# Minibinder mutations against an Actinomycetota response regulator

A phenylalanine at the start of a helix, just past a proline-containing loop, was the most distinctive residue of this site on a response regulator transcription factor from Actinomycetota. All structures were models, and every statement about binding came from a computed assessment of the interface rather than a measurement.

Target sequence: MDPHNPGGQRVLVIDDERLLALARLALSKNGLEVQTATSGLEGLSRLGDSEPDLVILDVVMPDVSGWEVLRRIRESSDIPVMLLSGRDSDVDKARGLDLGADDYLTKPFSFLEFEARVRALLRRSGAQAGRKP

Starting binder: PESLEEEIEEYRRAIRELRSALRAKEIEIEERGEEDEDLEREAEILRANIEQFESYLSDLEREAREAQ

Folding the sequences together gives this model.
Amino acid sequence: MDPHNPGGQRVLVIDDERLLALARLALSKNGLEVQTATSGLEGLSRLGDSEPDLVILDVVMPDVSGWEVLRRIRESSDIPVMLLSGRDSDVDKARGLDLGADDYLTKPFSFLEFEARVRALLRRSGAQAGRKP
Amino acid sequence: PESLEEEIEEYRRAIRELRSALRAKEIEIEERGEEDEDLEREAEILRANIEQFESYLSDLEREAREAQ
């Protein structure tokens, strides 16, 4: 395979500072451009500044919940969203799917699984975006 | 990244954080005093993540030696 310019896909991670460092390391190794936000408001601001190919979003944040951020994203965009949750997940999982999340992962999670799910979402996003330029 | 050395230090810090999280989980398992399959599963996930990041670090350390 001779990719002339595969183009780095961009991922916005909205979560606390500890997870951001780990996610950045894991995703950057796979050639992704990673932007980070440590709060819901910062995340929404970054979404206004640039369009990522995927949003990874923690449901628990200090200012604006991930639920509210997802709701706002879905008012104007179909960008893939993966939710992260650290708790009893059945209720949260159903809520996330009802709000329009594309995938859901419970913390702590395997980074091998995390990377695979990120690739799957980006693959579907790229195929849909590239069908007719 | 700014340099390979900075990336190596970031991985070392990440591994320390994962080990700290594992230690905290192990303490939580002991404090429960009863079997909890979910807590044990979470600890195994943390162990697997540590191994994965250690493998990434080993690759980077090899790259640093080869670049010199």

The binder's first helix lay against target L22 and L25. Its second ran from the target's P108 loop past F111 to E115 and K29. Each design was made from, and compared with, the best so far, called the template. All mutations were in the binder.

Design 1. Y11F, E42H, Q52E and F53D sharply decreased predicted affinity, leaving no reliable pose. F53 had packed against target L22, L25 and F111, a greasy patch probably ill suited to aspartate. Y11 also lost the hydroxyl it could offer to the target's L25 backbone, so no single mutation could be blamed.

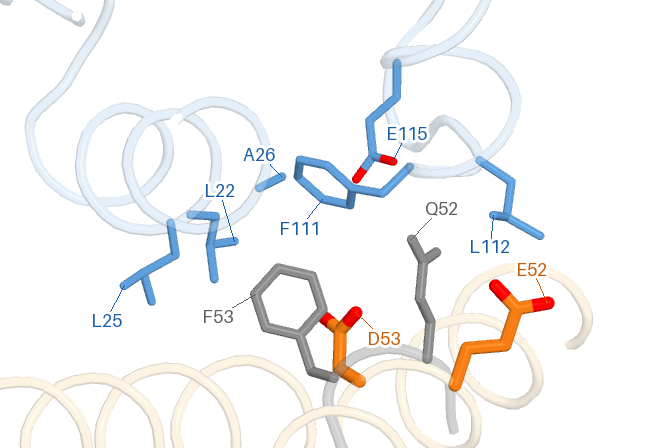
F53D and Q52E laid onto the template's pose near target L22, L25, F111 and L112, with old side chains gray, new ones orange and target residues blue. Only one of the repeated predictions is pictured each time, with dashes for its possible hydrogen bonds; only those that persist from model to model count as bonds in the text.

Design 2. Y56F was predicted to boost binding. The ring still packed on target K29 but gave up its hydrogen bond to E115, which was apparently dispensable. Elsewhere, binder Y11 gained a hydrogen bond to target S28, L18 reached F111, and F53 traded L22 for A26, suggesting that the helices had settled differently. This became the template.

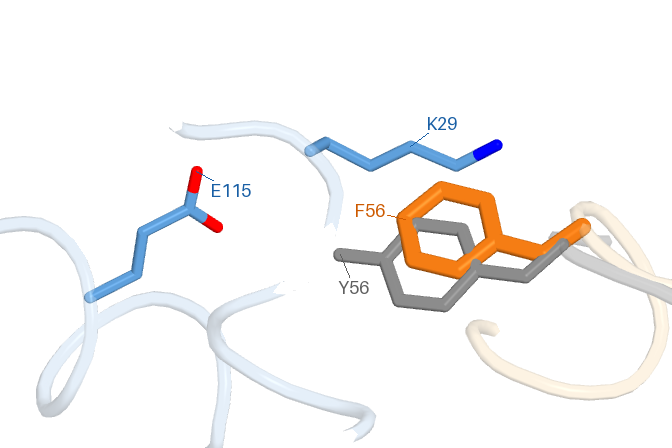
Y56F beside target K29 and E115.

Design 3. With Y11V and S55R, the binder was predicted to bind much more weakly. Valine still touched target L25 but could not replace tyrosine's hydrogen bonds to the L25 backbone and S28. Position 55 had no lasting contact before or after, although binder R13 now sat near the like-charged target R18.

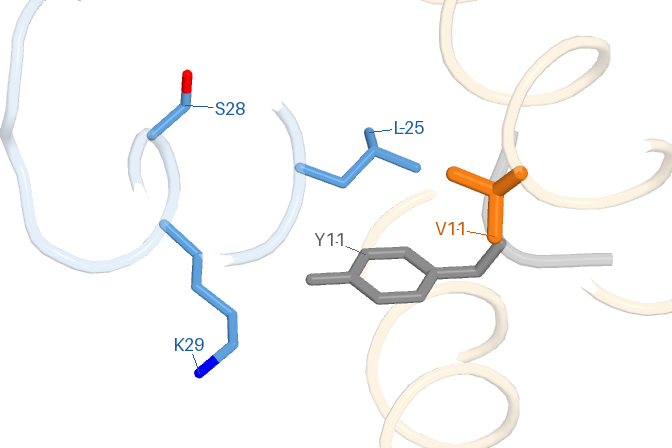
Y11V with target L25, S28 and K29.

Design 4. Y11V and F56I lowered predicted affinity steeply. V11 and I56 kept their packing on target L25 and K29, respectively, but the hydrogen bonds from position 11 were again missing. Short, branched side chains seemed poor substitutes for the two rings.

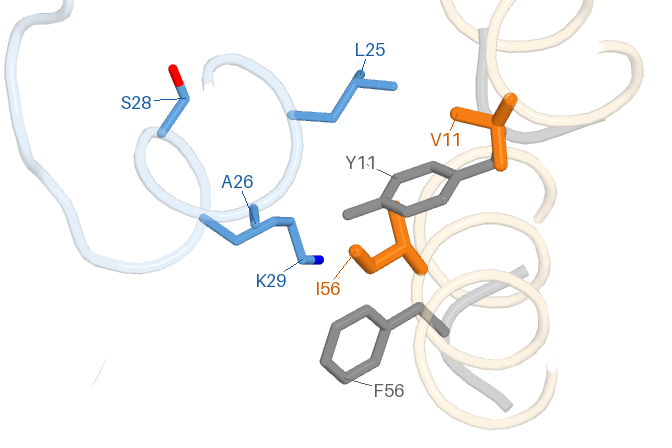
Y11V and F56I near target L25, S28 and K29.

Design 5. Y11L, D36N, E42D and L60F were predicted to diminish binding. Binder D42 and E7 formed salt bridges with target R87 and R24, and F60 reached L25. These gains apparently did not offset the losses, which included both Y11 hydrogen bonds and the packing of binder E10 and F53 on target L25.

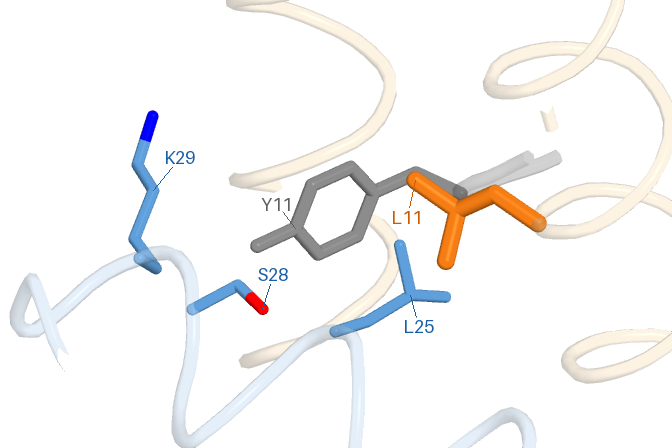
Y11L with target L25, S28 and K29.

Design 6. Pairing E10D with A14V caused a large drop in predicted affinity. D10 added a salt bridge to target R24, and V14 packed on target A21, L22 and L25, where alanine had only grazed the leucines. However, the contacts of binder Y11 with S28, L18 with F111 and F53 with A26 disappeared, so the local gains may have shifted the wider fit.

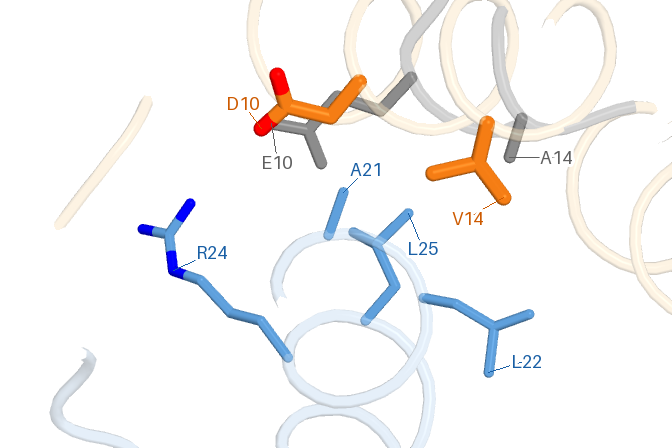
A14V and E10D against target A21, L22, R24 and L25.

Design 7. Y11W with L18Y was predicted to weaken binding greatly. Tryptophan packed on target L25 but made neither of tyrosine's hydrogen bonds, while Y18 kept target L22 and lost F111. Binder F53 moved from target L25 and A26 to L22, perhaps displaced by the bulkier rings.

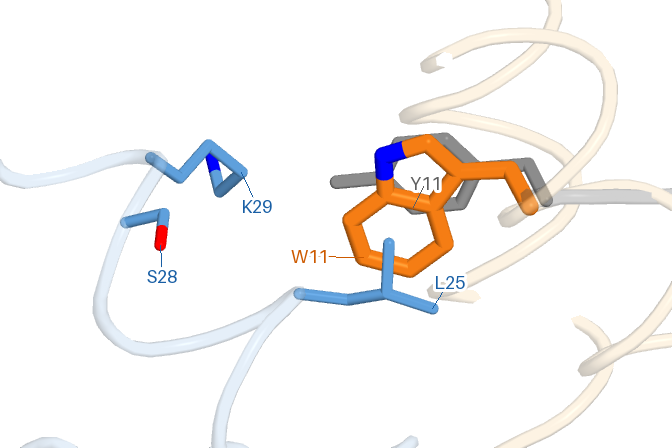
Y11W with target L25, S28 and K29.

Design 8. L46R alone decreased predicted affinity. Arginine packed on target P108, which leucine had only brushed, but the same three contacts vanished as in design 6. A long, charged side chain may have unsettled the fit beside this nonpolar proline.

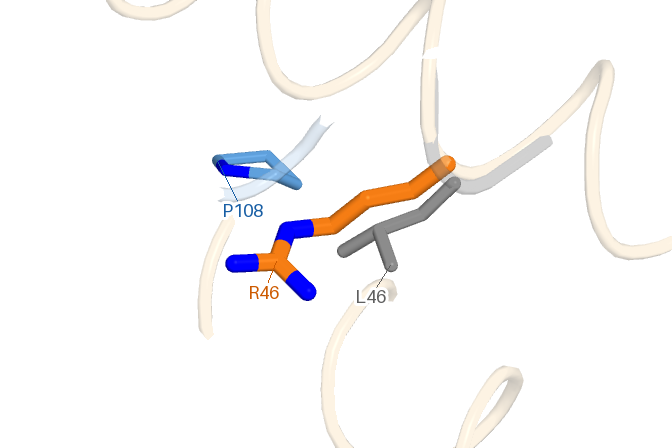
L46R beside target P108.

Design 9. L18M, L39Q, N49G and F56G were predicted to bind far more weakly, and the model found no convincing pose. N49 had hydrogen-bonded to the backbone of target F109 and F111, and F56 had packed on K29. Glycine could supply neither side chain and tends to destabilize helices, both plausible causes.

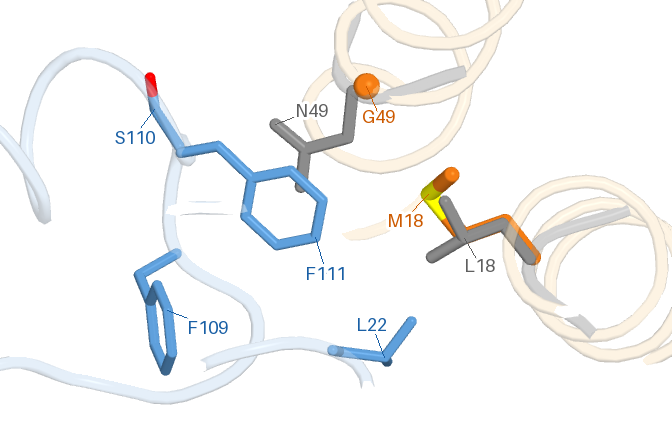
N49G and L18M laid onto the template's pose near target L22, F109, S110 and F111.

Design 10. Predicted affinity fell sharply with E10I and F56M. The new residues packed on target L25 and K29 just as the old ones had. Binder L18, though, lost target L22 and F111, and Y11 lost S28, suggesting that the first helix had moved.

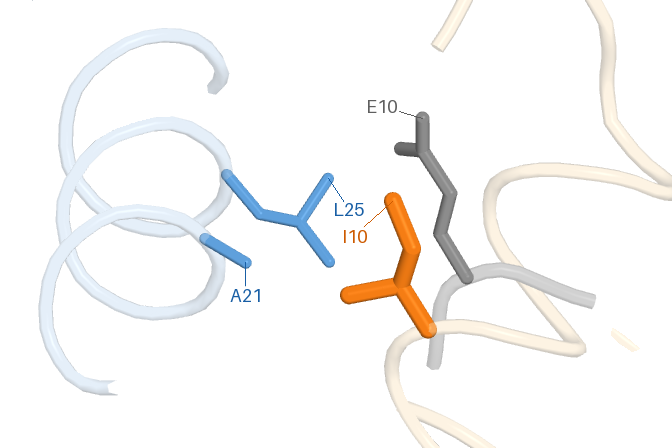
E10I near target A21 and L25.

Design 11. E10D by itself left predicted affinity essentially unchanged, and the template was retained. Aspartate kept the packing on target L25 and added a salt bridge to R24, perhaps too exposed to water to contribute much. The drop in design 6 therefore seemed to involve A14V, alone or in combination with E10D.

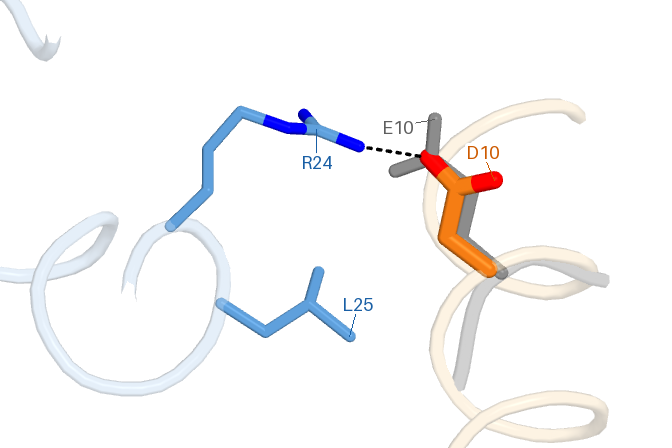
E10D with target R24 and L25.

Design 12. E7K and L60S were predicted to diminish binding severely. Both original residues had only skimmed target K29; K7 lost that contact and S60 remained marginal. Lysine may have been unwelcome near target R24 and K29, and serine offered less nonpolar surface, but the direct contacts did not explain so large a loss.

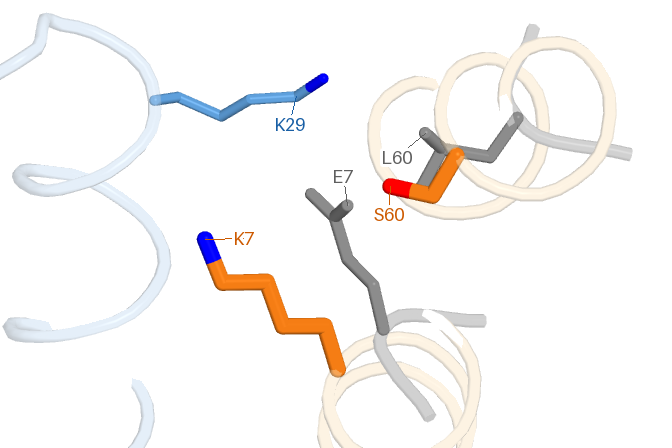
E7K and L60S near target K29.

Design 13. The single mutation I45F greatly decreased predicted affinity and left the pose uncertain. Isoleucine had packed against target P108 and F109, one helical turn from binder N49. A rigid phenyl ring was probably too large for that space.

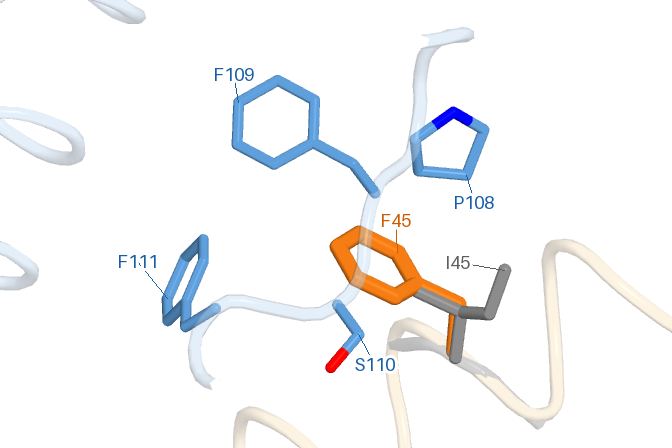
I45F laid onto the template's pose beside target P108, F109, S110 and F111.

Design 14. Y11V with R62A was predicted to bind much more weakly, despite a new salt bridge from binder E17 to target R18. Position 62 made no steady contact in either form. Valine once more kept only the packing on target L25, and its repeated losses with different partners pointed to the missing tyrosine.

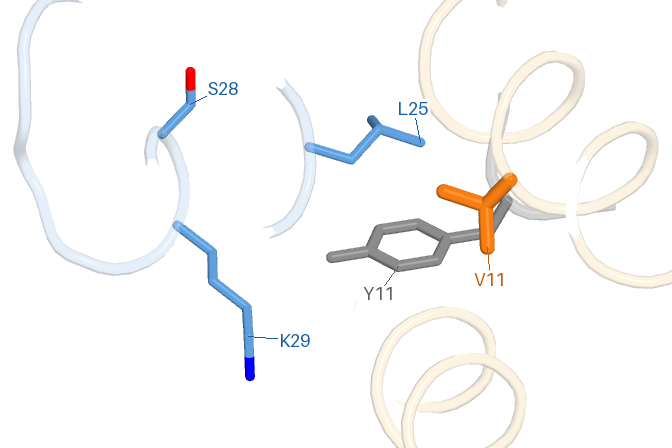
Y11V with target L25, S28 and K29.

Design 15. E28P, R32K, L39F and E42Y reduced predicted affinity. Y42 packed on target P108 as glutamate had, and the other three positions stayed off the target. The contacts gave no explanation, although proline may have strained the binder's first helix.

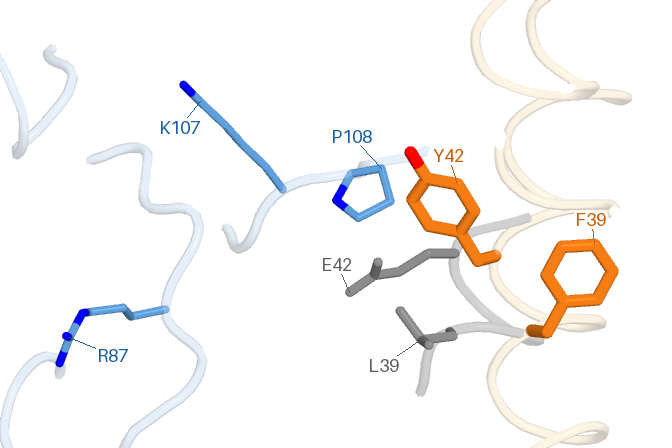
E42Y and L39F with target R87, K107 and P108.

Design 16. A large decrease in predicted affinity followed L18V, R32E, D38S and F53V. V18 no longer reached target F111 and V53 lost A26, while positions 32 and 38 made no lasting contact. The two smaller side chains probably underfilled the hydrophobic center of the interface.

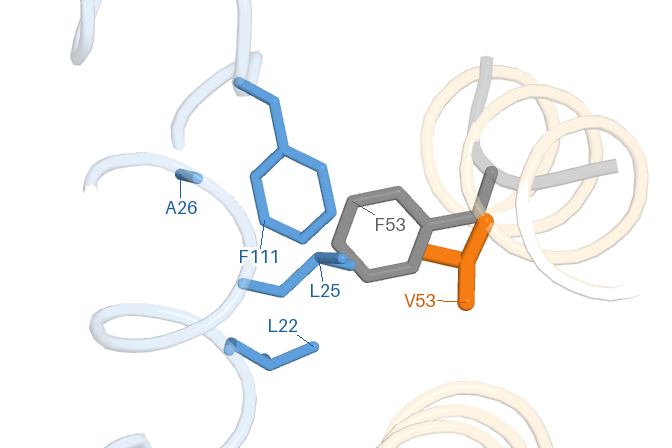
F53V against target L22, L25, A26 and F111.

Design 17. With A14V, R41H, Q52H and E66A, the binder was predicted to bind more tightly. H52 packed on target F111, L112 and E115, which glutamine had barely reached in the template, and hydrogen-bonded to E115. V14 packed on target L22 and L25, while positions 41 and 66 stayed clear. Histidine's flat, polar ring plausibly suited this mixed surface, though it was never tested alone, and design 6 suggested that valine's effect depended on context. All four mutations entered the template.

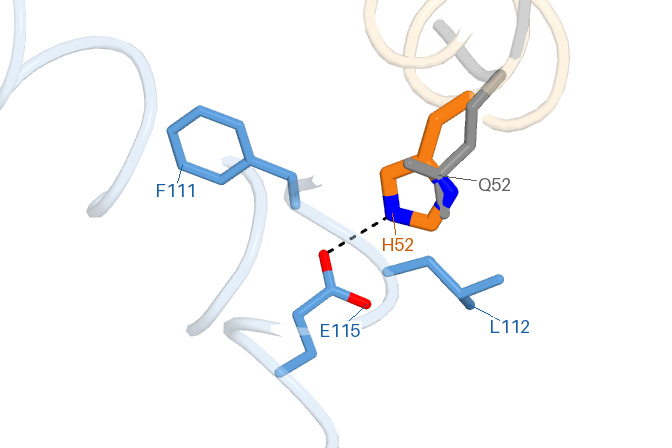
Q52H against target F111, L112 and E115.

Design 18. E7R, E10M, Y11D and F56V were predicted to diminish binding drastically, with no dependable pose. Aspartate put a charge where tyrosine had packed on target L25 and bonded to its backbone, and valine removed the ring beside target K29. Either could have contributed, as could arginine near that basic helix.

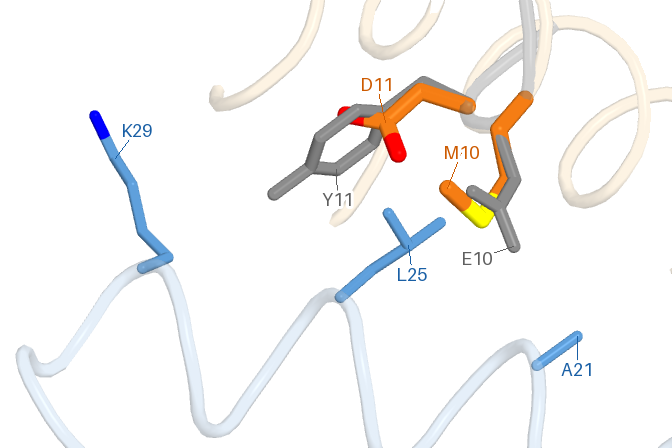
E10M and Y11D laid onto the template's pose near target A21, L25 and K29.

Design 19. E9A and L60Y increased predicted affinity. Y60 packed on target K29, which leucine had not steadily reached, while position 9 stayed off the target. Binder E7 and D59 gained salt bridges to target R24 and K29, and F56 added packing on E115. A ring lying along lysine's hydrocarbon stem was the likelier cause, though the mutations were not separated. Both were kept.

Design 19 was the best overall, predicted to bind far more tightly than the start through a confidently modelled interface. It carried E9A, A14V, R41H, Q52H, Y56F, L60Y and E66A.

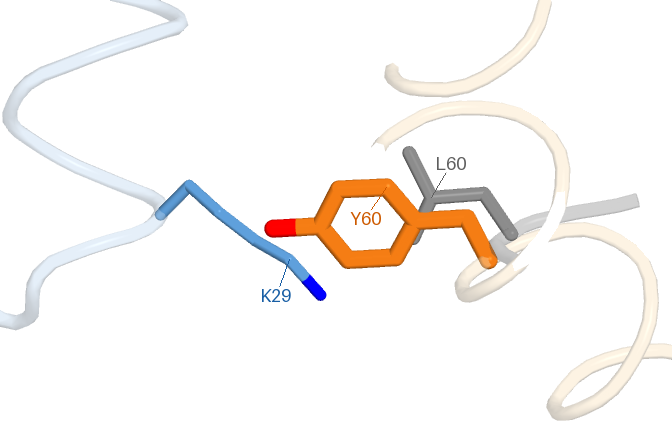
L60Y beside target K29.

Final binder: PESLEEEIAEYRRVIRELRSALRAKEIEIEERGEEDEDLEHEAEILRANIEHFESFLSDYEREARAAQ

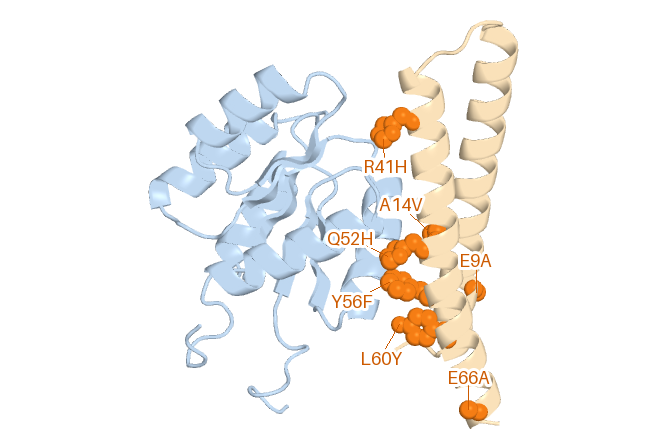
The final complex, with the target pale blue, the binder pale orange and side chains that differ from the start as orange spheres.

The predictions favored a well-fitted hydrophobic center, with binder L18 and F53, joined in the best design by V14, covering target L22, L25, A26 and F111. They favored tyrosine at binder position 11, packing on target L25 and bonding to its backbone; every design that replaced it fared worse, though always alongside other mutations. At the target's P108 to F111 segment, they favored a compact I45 and the backbone hydrogen bonds of N49. The best design also placed binder H52 against target F111 and E115, rings at positions 56 and 60 against K29, and acidic E7 and D59 opposite R24 and K29.

The predictions disfavored phenylalanine at binder position 45 and arginine at 46. With less certainty, they argued against smaller or charged residues in the hydrophobic center, nonaromatic residues at 56, positive charge at 7, and glycine or proline within the helices. An extra salt bridge alone did not raise predicted affinity.